Client: The target is a STAS/SEC14 domain-containing protein from Marinicauda.

Target sequence: MATISAGTRIVPGPAAVEYQGATVDADPARGFVLMKLSAFRSDVRARDAFDFCMEVYEEQPDRRILLDMREAYWPLETAKLAQRFREHAGRVPRSRVAVLCHEPGHDVMVAHREANVAAGHTVLYTSDEAAALAFLEAP

Starting minibinder: MTKEEIKEITKAEVREIVKKIKPEVSDELIDKLFDKIDSIVSKNYGDYRLSPEEYAEVVLERIAEMQ

Predicted starting complex, target first:
């Protein structure tokens, strides 16, 4: 008997592509685009990874993203990060975005949320994998 | 080994890496940038989050921005 779990849906599959600390899995069978960010995010790597993710994402019919940021960290002040987040969020087509993070109330995550809300995205920030998936399944 | 001892070892390694790429950069500037980066990362994510190579990458990014 096969066991199907939330972990399978949030783990990059064999078609996933990694570049500059971002892993993107755009397999249409998933029902959303999975983006998983690695631990270290220098300014250059974050920029290059974002550009790569956008090249993949703009070719996809889905406007639903699971963004896993639980293992990401940035060596920048929160105020500078807020500006970077606003710049990036404004370049993303209006999307439904579930963000996995350990602490949604952390200053960095609040800045990220504010940038994406201001850009017009429909967002959920949560540590709960099941809640993130349910959010992405909503009409 | 204490937190301060680990930090000083890491800082020395960062100096070595940065100076291989930019030998003209002073130890004082490298240390100042290291301390700023370490303060940000430790405050937001905890100690020991970056390797010496990762610290050096960020130091070099900051130096390039100054030029």
């Amino acid at each position: 008997m096969a066991t199907i779990s939330a972990g399978t849906r949030i783990v990059p599959g064999p078609a996933a592509v990694e570049y500059q600390g971002a892993t993107v899995d755009a397999d249409p069978a998933r029902g959303f685009v999975l983006m998983k960010l690695s631990a270290f995010r220098s300014d250059v790597r974050a920029r290059d990874a974002f550009d790569f993710c956008m090249e993949v994402y703009e070719e996809q019919p889905d406007r639903r993203i699971l963004l896993d940021m639980r293992e990401a960290y940035w060596p920048l002040e929160t105020a500078k990060l807020a500006q970077r987040f606003r710049e990036h969020a404004g370049r993303v087509p209006r999307s439904r975005v579930a963000v996995l993070c350990h602490e949604p109330g952390h200053d960095v995550m609040v800045a990220h949320r504010e940038a994406n809300v201001a850009a017009g995205h429909t967002v959920l920030y949560t540590s709960d994998e099941a809640a993130a998936l349910a959010f992405l399944e909503a009409p | 080994m204490t937190k301060e001892e680990i930090k000083e070892i890491t800082k020395a390694e960062v100096r070595e890496i940065v100076k291989k790429i930019k030998p003209e950069v002073s130890d004082e500037l490298i240390d100042k940038l290291f301390d700023k980066i370490d303060s940000i990362v430790s405050k937001n994510y905890g100690d020991y989050r970056l390797s010496p190579e990762e610290y050096a990458e960020v130091v070099l990014e900051r130096i390039a921005e100054m030029q």

Consultant: All the structures and binding effects discussed here are computed predictions, not measurements.

Client: The first trial is I40M/E61P, in binder helices 2 and 3. What happens?

Consultant: Predicted affinity decreases sharply. Originally, binder Ile40 rests against target Leu76 and Glu77, while binder Glu61 hydrogen-bonds to target Ser42 and the backbone of Asp43 and Val44. The variant has no reliable placement. Proline cannot make those bonds and may distort the helix, though methionine could contribute too.

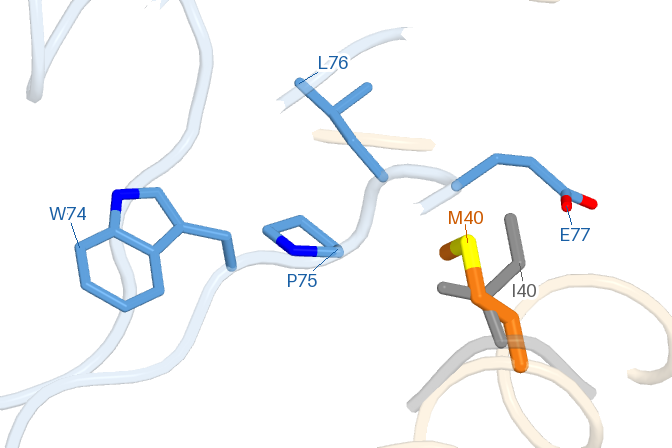
I40M beside target Leu76 and Glu77, with the old side chain gray, the new one orange and target residues blue. These views use one predicted model apiece and draw its polar contacts as dashes; the description keeps to bonds found in a majority of the models.

Client: What about E57T/E61V, both in helix 3?

Consultant: This is predicted to be very damaging. Binder Glu57 normally touches target Phe40, hydrogen-bonds to Ser42 and forms a salt bridge with Arg45. No dependable complex emerges, plausibly because short, branched side chains cannot reach the two glutamates' partners.

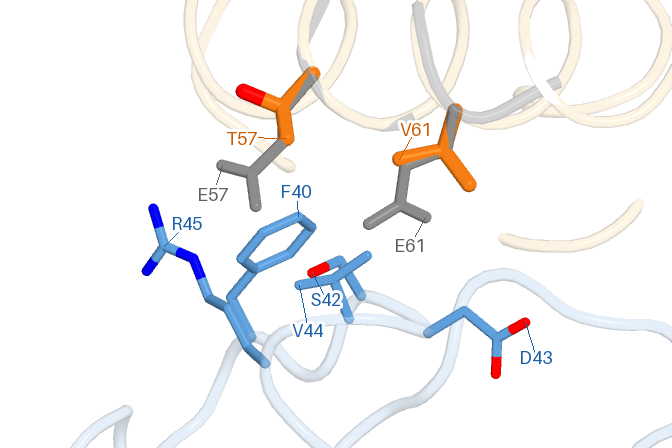
E57T/E61V overlaid on the earlier pose, near target Phe40 and Ser42 through Arg45.

Client: And N44F/E61Y/R62W?

Consultant: It is a far poorer predicted binder, with no clear docking position. Binder Asn44, in helix 2, had touched target His106, and binder Arg62 sat near the like-charged target Lys80. Any relief of that repulsion seems outweighed by added bulk or the loss of Glu61's bonds.

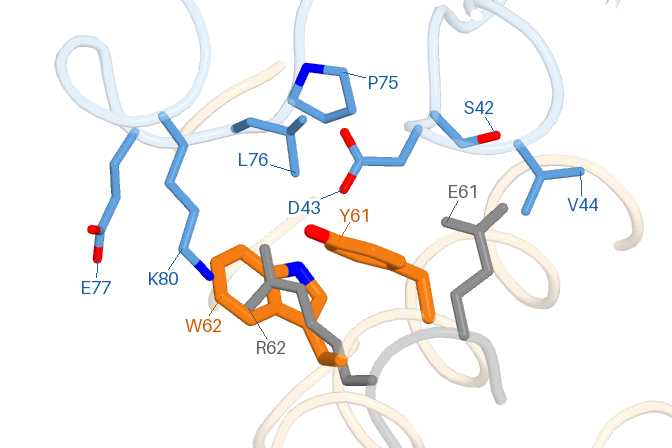
E61Y and R62W with target Ser42 through Val44, Pro75 through Glu77, and Lys80.

Client: How does E54N/E61R fare?

Consultant: It is predicted to weaken binding greatly, and its placement is uncertain. Binder Glu54, in helix 3, had leaned on target Phe40. Reversing the charge at 61 is suspect, but this pair cannot separate the effects.

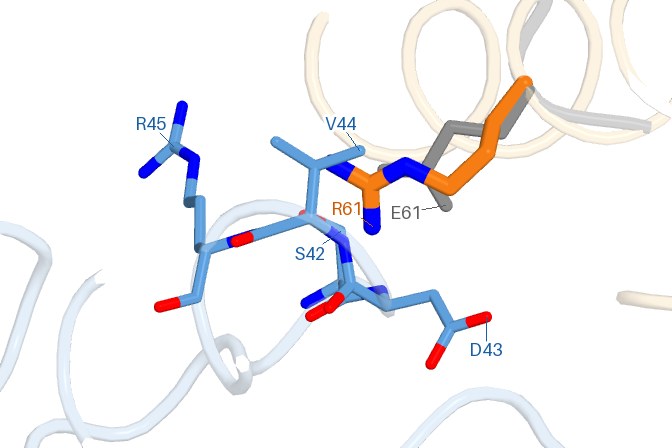
E61R superimposed on the earlier pose, beside target Ser42 through Arg45.

Client: Next is L50M, in the loop between helices 2 and 3.

Consultant: Predicted affinity increases, and this becomes the working design. Leucine touched target Phe40 and Tyr73; methionine keeps both and reaches Pro75. Its longer, flexible side chain probably fits this nonpolar patch better. Nearby, binder Tyr48 replaces Arg49 in packing against target Tyr73.

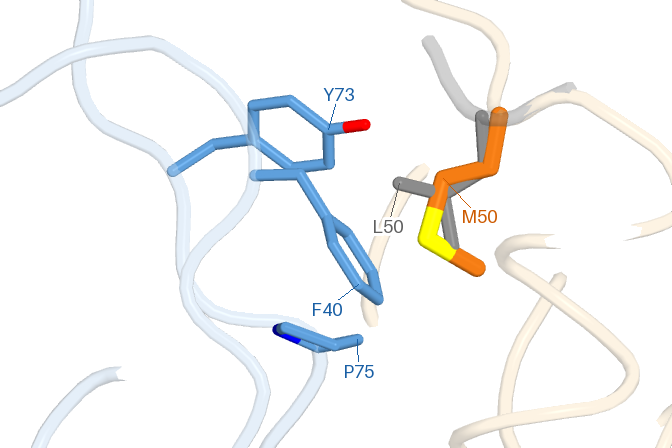
L50M among target Phe40, Tyr73 and Pro75.

Client: What does E61R do alone?

Consultant: It is predicted to be severely damaging, leaving no credible binding arrangement. Glutamate can accept hydrogen bonds from target Ser42 and the backbone NH groups of Asp43 and Val44. Arginine is a donor, so it presumably cannot substitute.

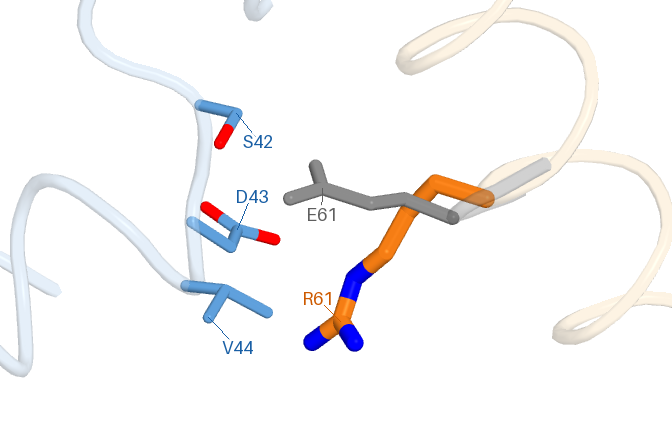
E61R next to target Ser42, Asp43 and Val44.

Client: And Y45W, in helix 2?

Consultant: This change is predicted to be advantageous and is kept. In the working design, tyrosine touched target Tyr73 and hydrogen-bonded to the Trp74 backbone. Tryptophan preserves both interactions and adds packing against Trp74, His106 and Val108. The larger ring appears to cover more surface while still supplying a donor.

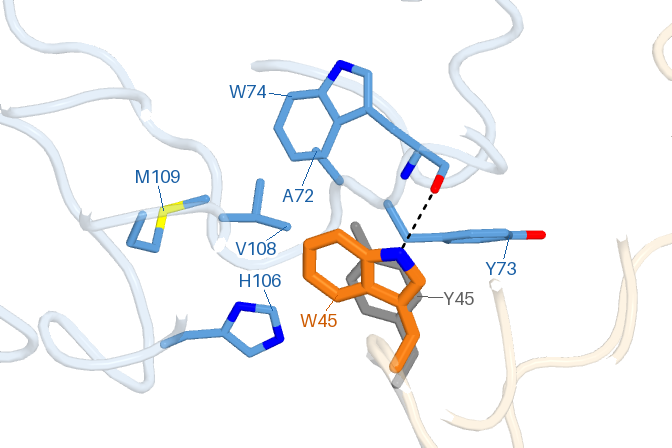
Y45W with target Tyr73, Trp74, His106 and Val108.

Client: What about E61Y by itself?

Consultant: Predicted affinity decreases steeply. Tyrosine still touches target Asp43 and Val44 and hydrogen-bonds to Asp43, but the bonds to Ser42 and the backbone disappear. Binder Glu57 also loses its packing against Ser42. A hydroxyl apparently cannot replace the carboxylate's network.

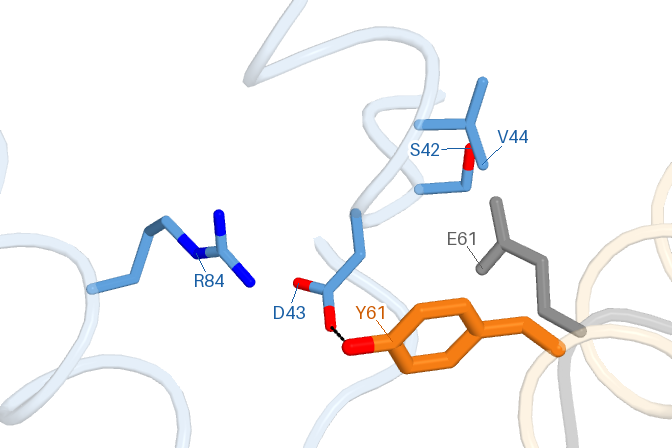
E61Y near target Ser42, Asp43, Val44 and Arg84.

Client: How about M50H/E54Q?

Consultant: That gives a much poorer predicted binder, which cannot be placed reliably. Both original residues touched target Phe40, with Met50 also covering Tyr73 and Pro75. The more polar, rigid histidine may suit that patch badly, although it is not tested alone.

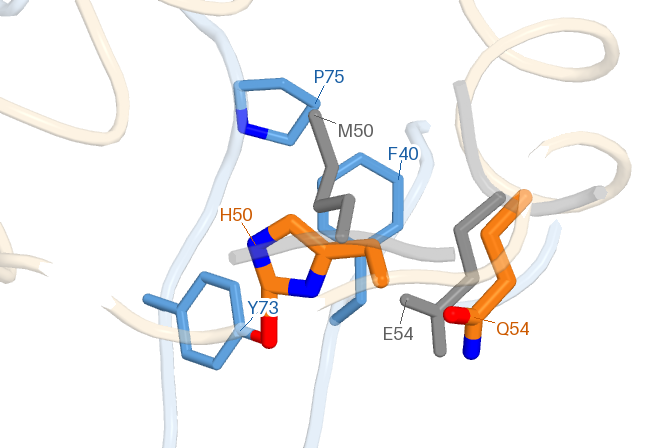
M50H/E54Q beside target Phe40, Tyr73 and Pro75.

Client: Then E54L/E57Y/R62E, all in helix 3?

Consultant: These are predicted to weaken binding drastically, with no trustworthy complex. Before, binder Glu54 touched target Phe40, and Glu57 engaged target Ser42 and Arg45. In the working design, Arg62 bonds to the target's Pro75 backbone and Glu77. Losing Glu57's salt bridge is one possible cause among several.

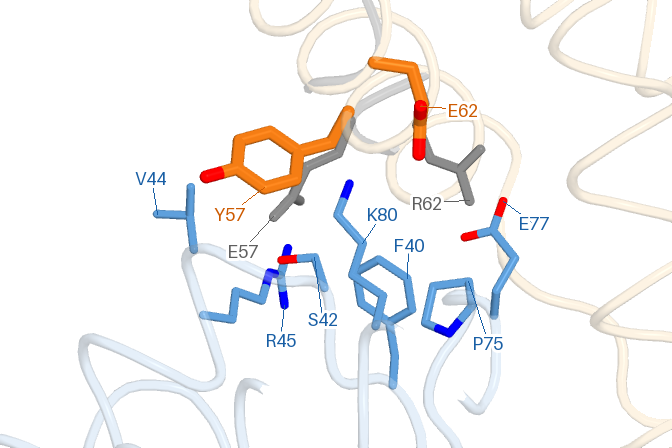
E57Y and R62E laid over the earlier pose, with target Phe40, Ser42, Arg45, Glu77 and Lys80.

Client: What follows from R49K/E54Q?

Consultant: Predicted affinity increases, so both changes stay. Binder Arg49, in the loop, only grazed target Tyr73, and lysine has no persistent contact. Gln54 lies against target Phe40 as glutamate did. These contacts do not explain the gain, but the result casts more suspicion on histidine in M50H/E54Q.

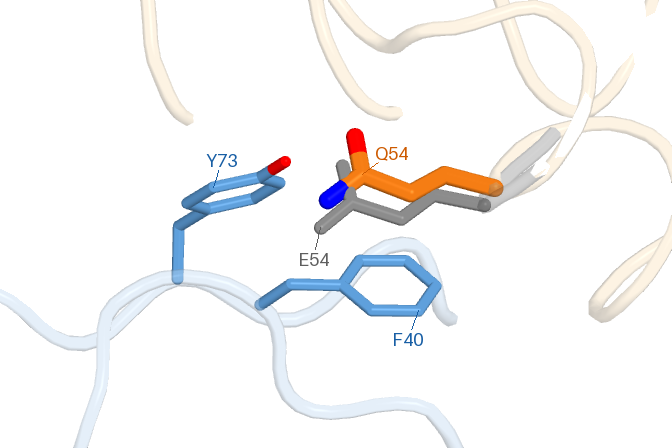
E54Q alongside target Phe40 and Tyr73.

Client: And E13K/S39G, in helices 1 and 2?

Consultant: The pair is predicted to be highly damaging, and docking becomes uncertain. Neither original residue consistently touches the target, so contacts offer no explanation. Glycine might destabilize helix 2, which carries several interface residues.

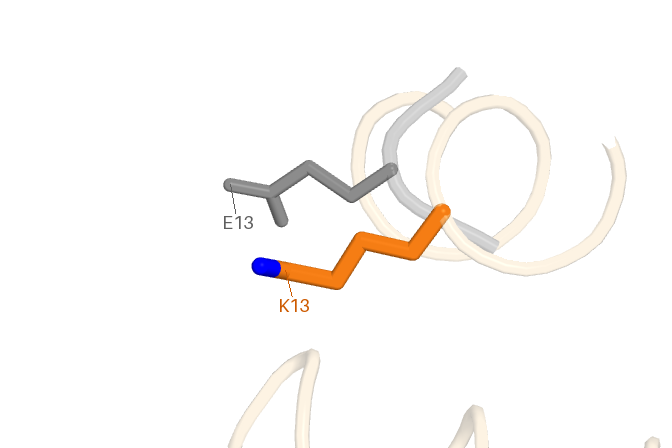
E13K overlaid on the earlier pose, with no target residue close enough to draw.

Client: What about I40Y/W45I?

Consultant: This is a far poorer predicted binder, without a convincing placement. Binder Ile40 had fitted against target Pro75, Leu76 and Glu77, where tyrosine may be too bulky. Isoleucine at 45 lacks tryptophan's broad ring and its donor for the target's Trp74 backbone. Either change could be responsible.

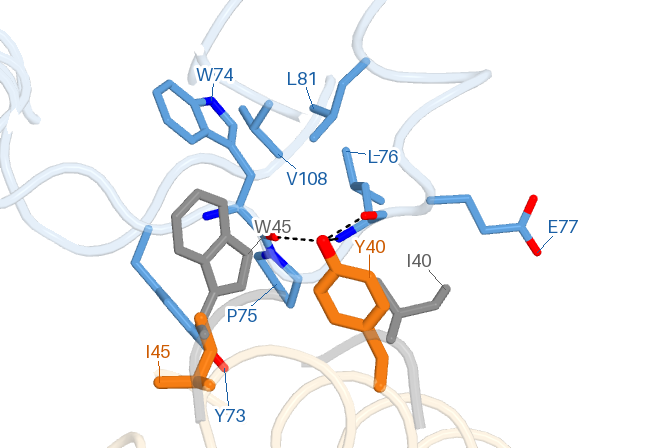
I40Y/W45I with target Tyr73 through Glu77, Leu81 and Val108.

Client: How does A12E/V14T/R62E do?

Consultant: It is predicted to strengthen binding, and all three changes join the working design. Positions 12 and 14, in helix 1, make no lasting target contact before or after. Glu62 gives up arginine's bonds to target Pro75 and Glu77, but turns the repulsion with Lys80 into a salt bridge. That trade may help, though its contribution is not isolated.

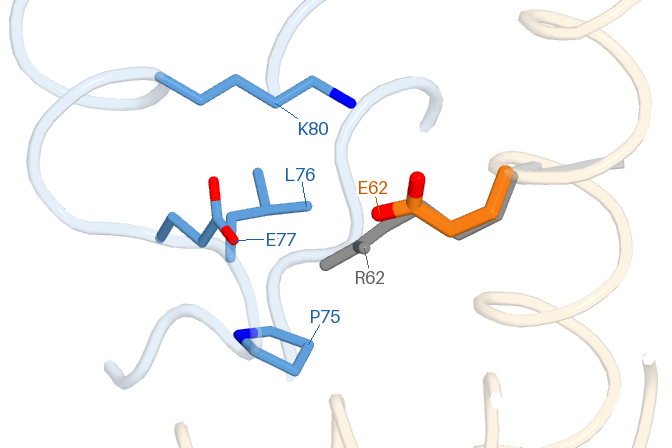
R62E near target Pro75, Leu76, Glu77 and Lys80.

Client: And I40L?

Consultant: Predicted affinity decreases, so isoleucine stays. Leucine retains target Leu76 and Glu77 but loses Pro75, and binder Asn44 stops packing against target His106. Since the two side chains are isomers, the position of the branch probably matters.

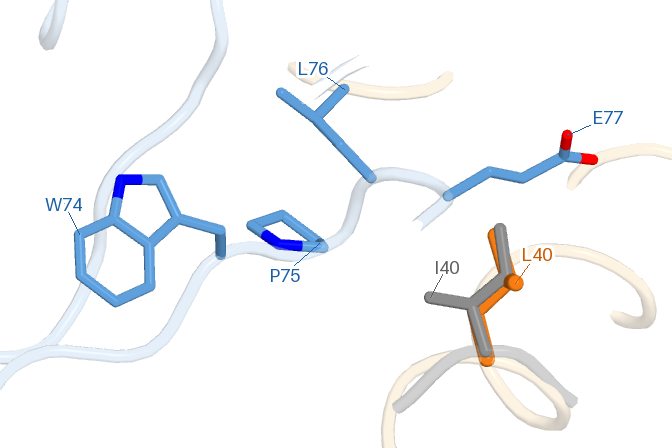
I40L beside target Trp74 through Glu77.

Client: What does E13K/K32E do?

Consultant: It yields a better predicted binder and is kept. Neither position, in helices 1 and 2, has a steady target contact before or after. Elsewhere, binder Lys49 gains packing and a backbone hydrogen bond with target Tyr73, while binder Ile40, Tyr48 and Glu57 lose packing against target Pro75, Tyr73 and Ser42, respectively. These mixed shifts leave the gain unexplained, but S39G now looks the likelier problem in E13K/S39G.

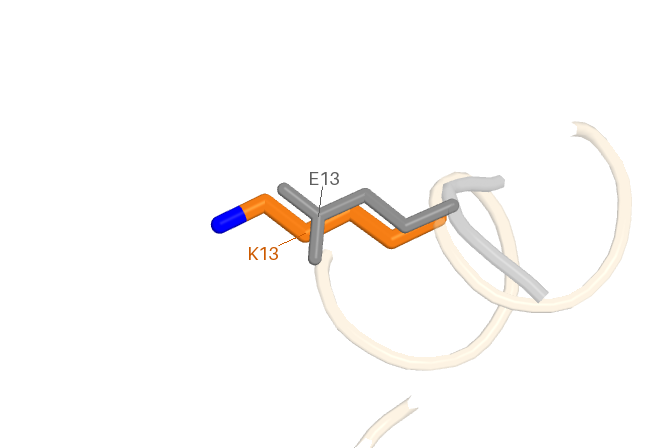
E13K, with no target residue near enough to show.

Client: Which design is best overall?

Consultant: The one carrying A12E/E13K/V14T/K32E/Y45W/R49K/L50M/E54Q/R62E. It is a far better predicted binder than the start, with a confidently modelled interface.

Final sequence: MTKEEIKEITKEKTREIVKKIKPEVSDELIDELFDKIDSIVSKNWGDYKMSPEQYAEVVLEEIAEMQ

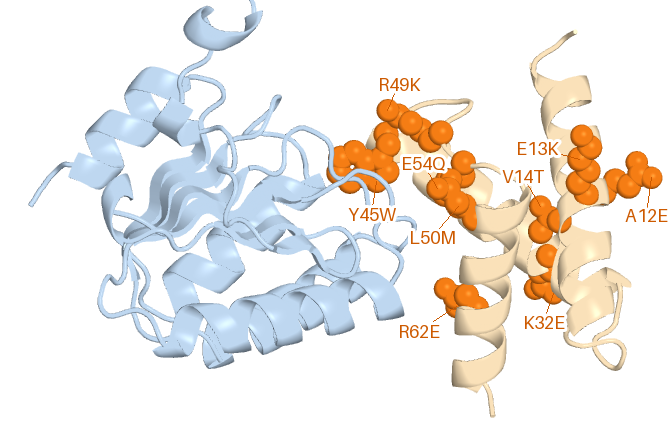
The whole final complex, with the target pale blue, the binder pale orange and changed side chains as orange spheres.

Client: So what does this target want from a binder?

Consultant: The predictions most clearly favor glutamate at binder position 61, accepting hydrogen bonds from target Ser42 and the Asp43 and Val44 backbone. Binder Glu57 complements it by pairing with target Arg45, although it is never changed alone.

For packing, they favor a large aromatic donor, tryptophan, at 45; flexible, nonpolar methionine at 50; and isoleucine over leucine at 40. Binder Val41 and Val58 help cover target Pro75, and either glutamate or glutamine at 54 can lie against target Phe40.

Around these, binder Lys36 pairs with target Glu77, and binder Glu65 with target Lys80 and Arg84. The preferred charge at 62 is less certain: in the final complex, Glu62 lacks its Lys80 bridge and sits near the like-charged target Glu77.

The predictions argue against replacing Glu61 and, more tentatively because these changes come in pairs, against histidine at 50, isoleucine at 45, tyrosine at 40 and glycine at 39.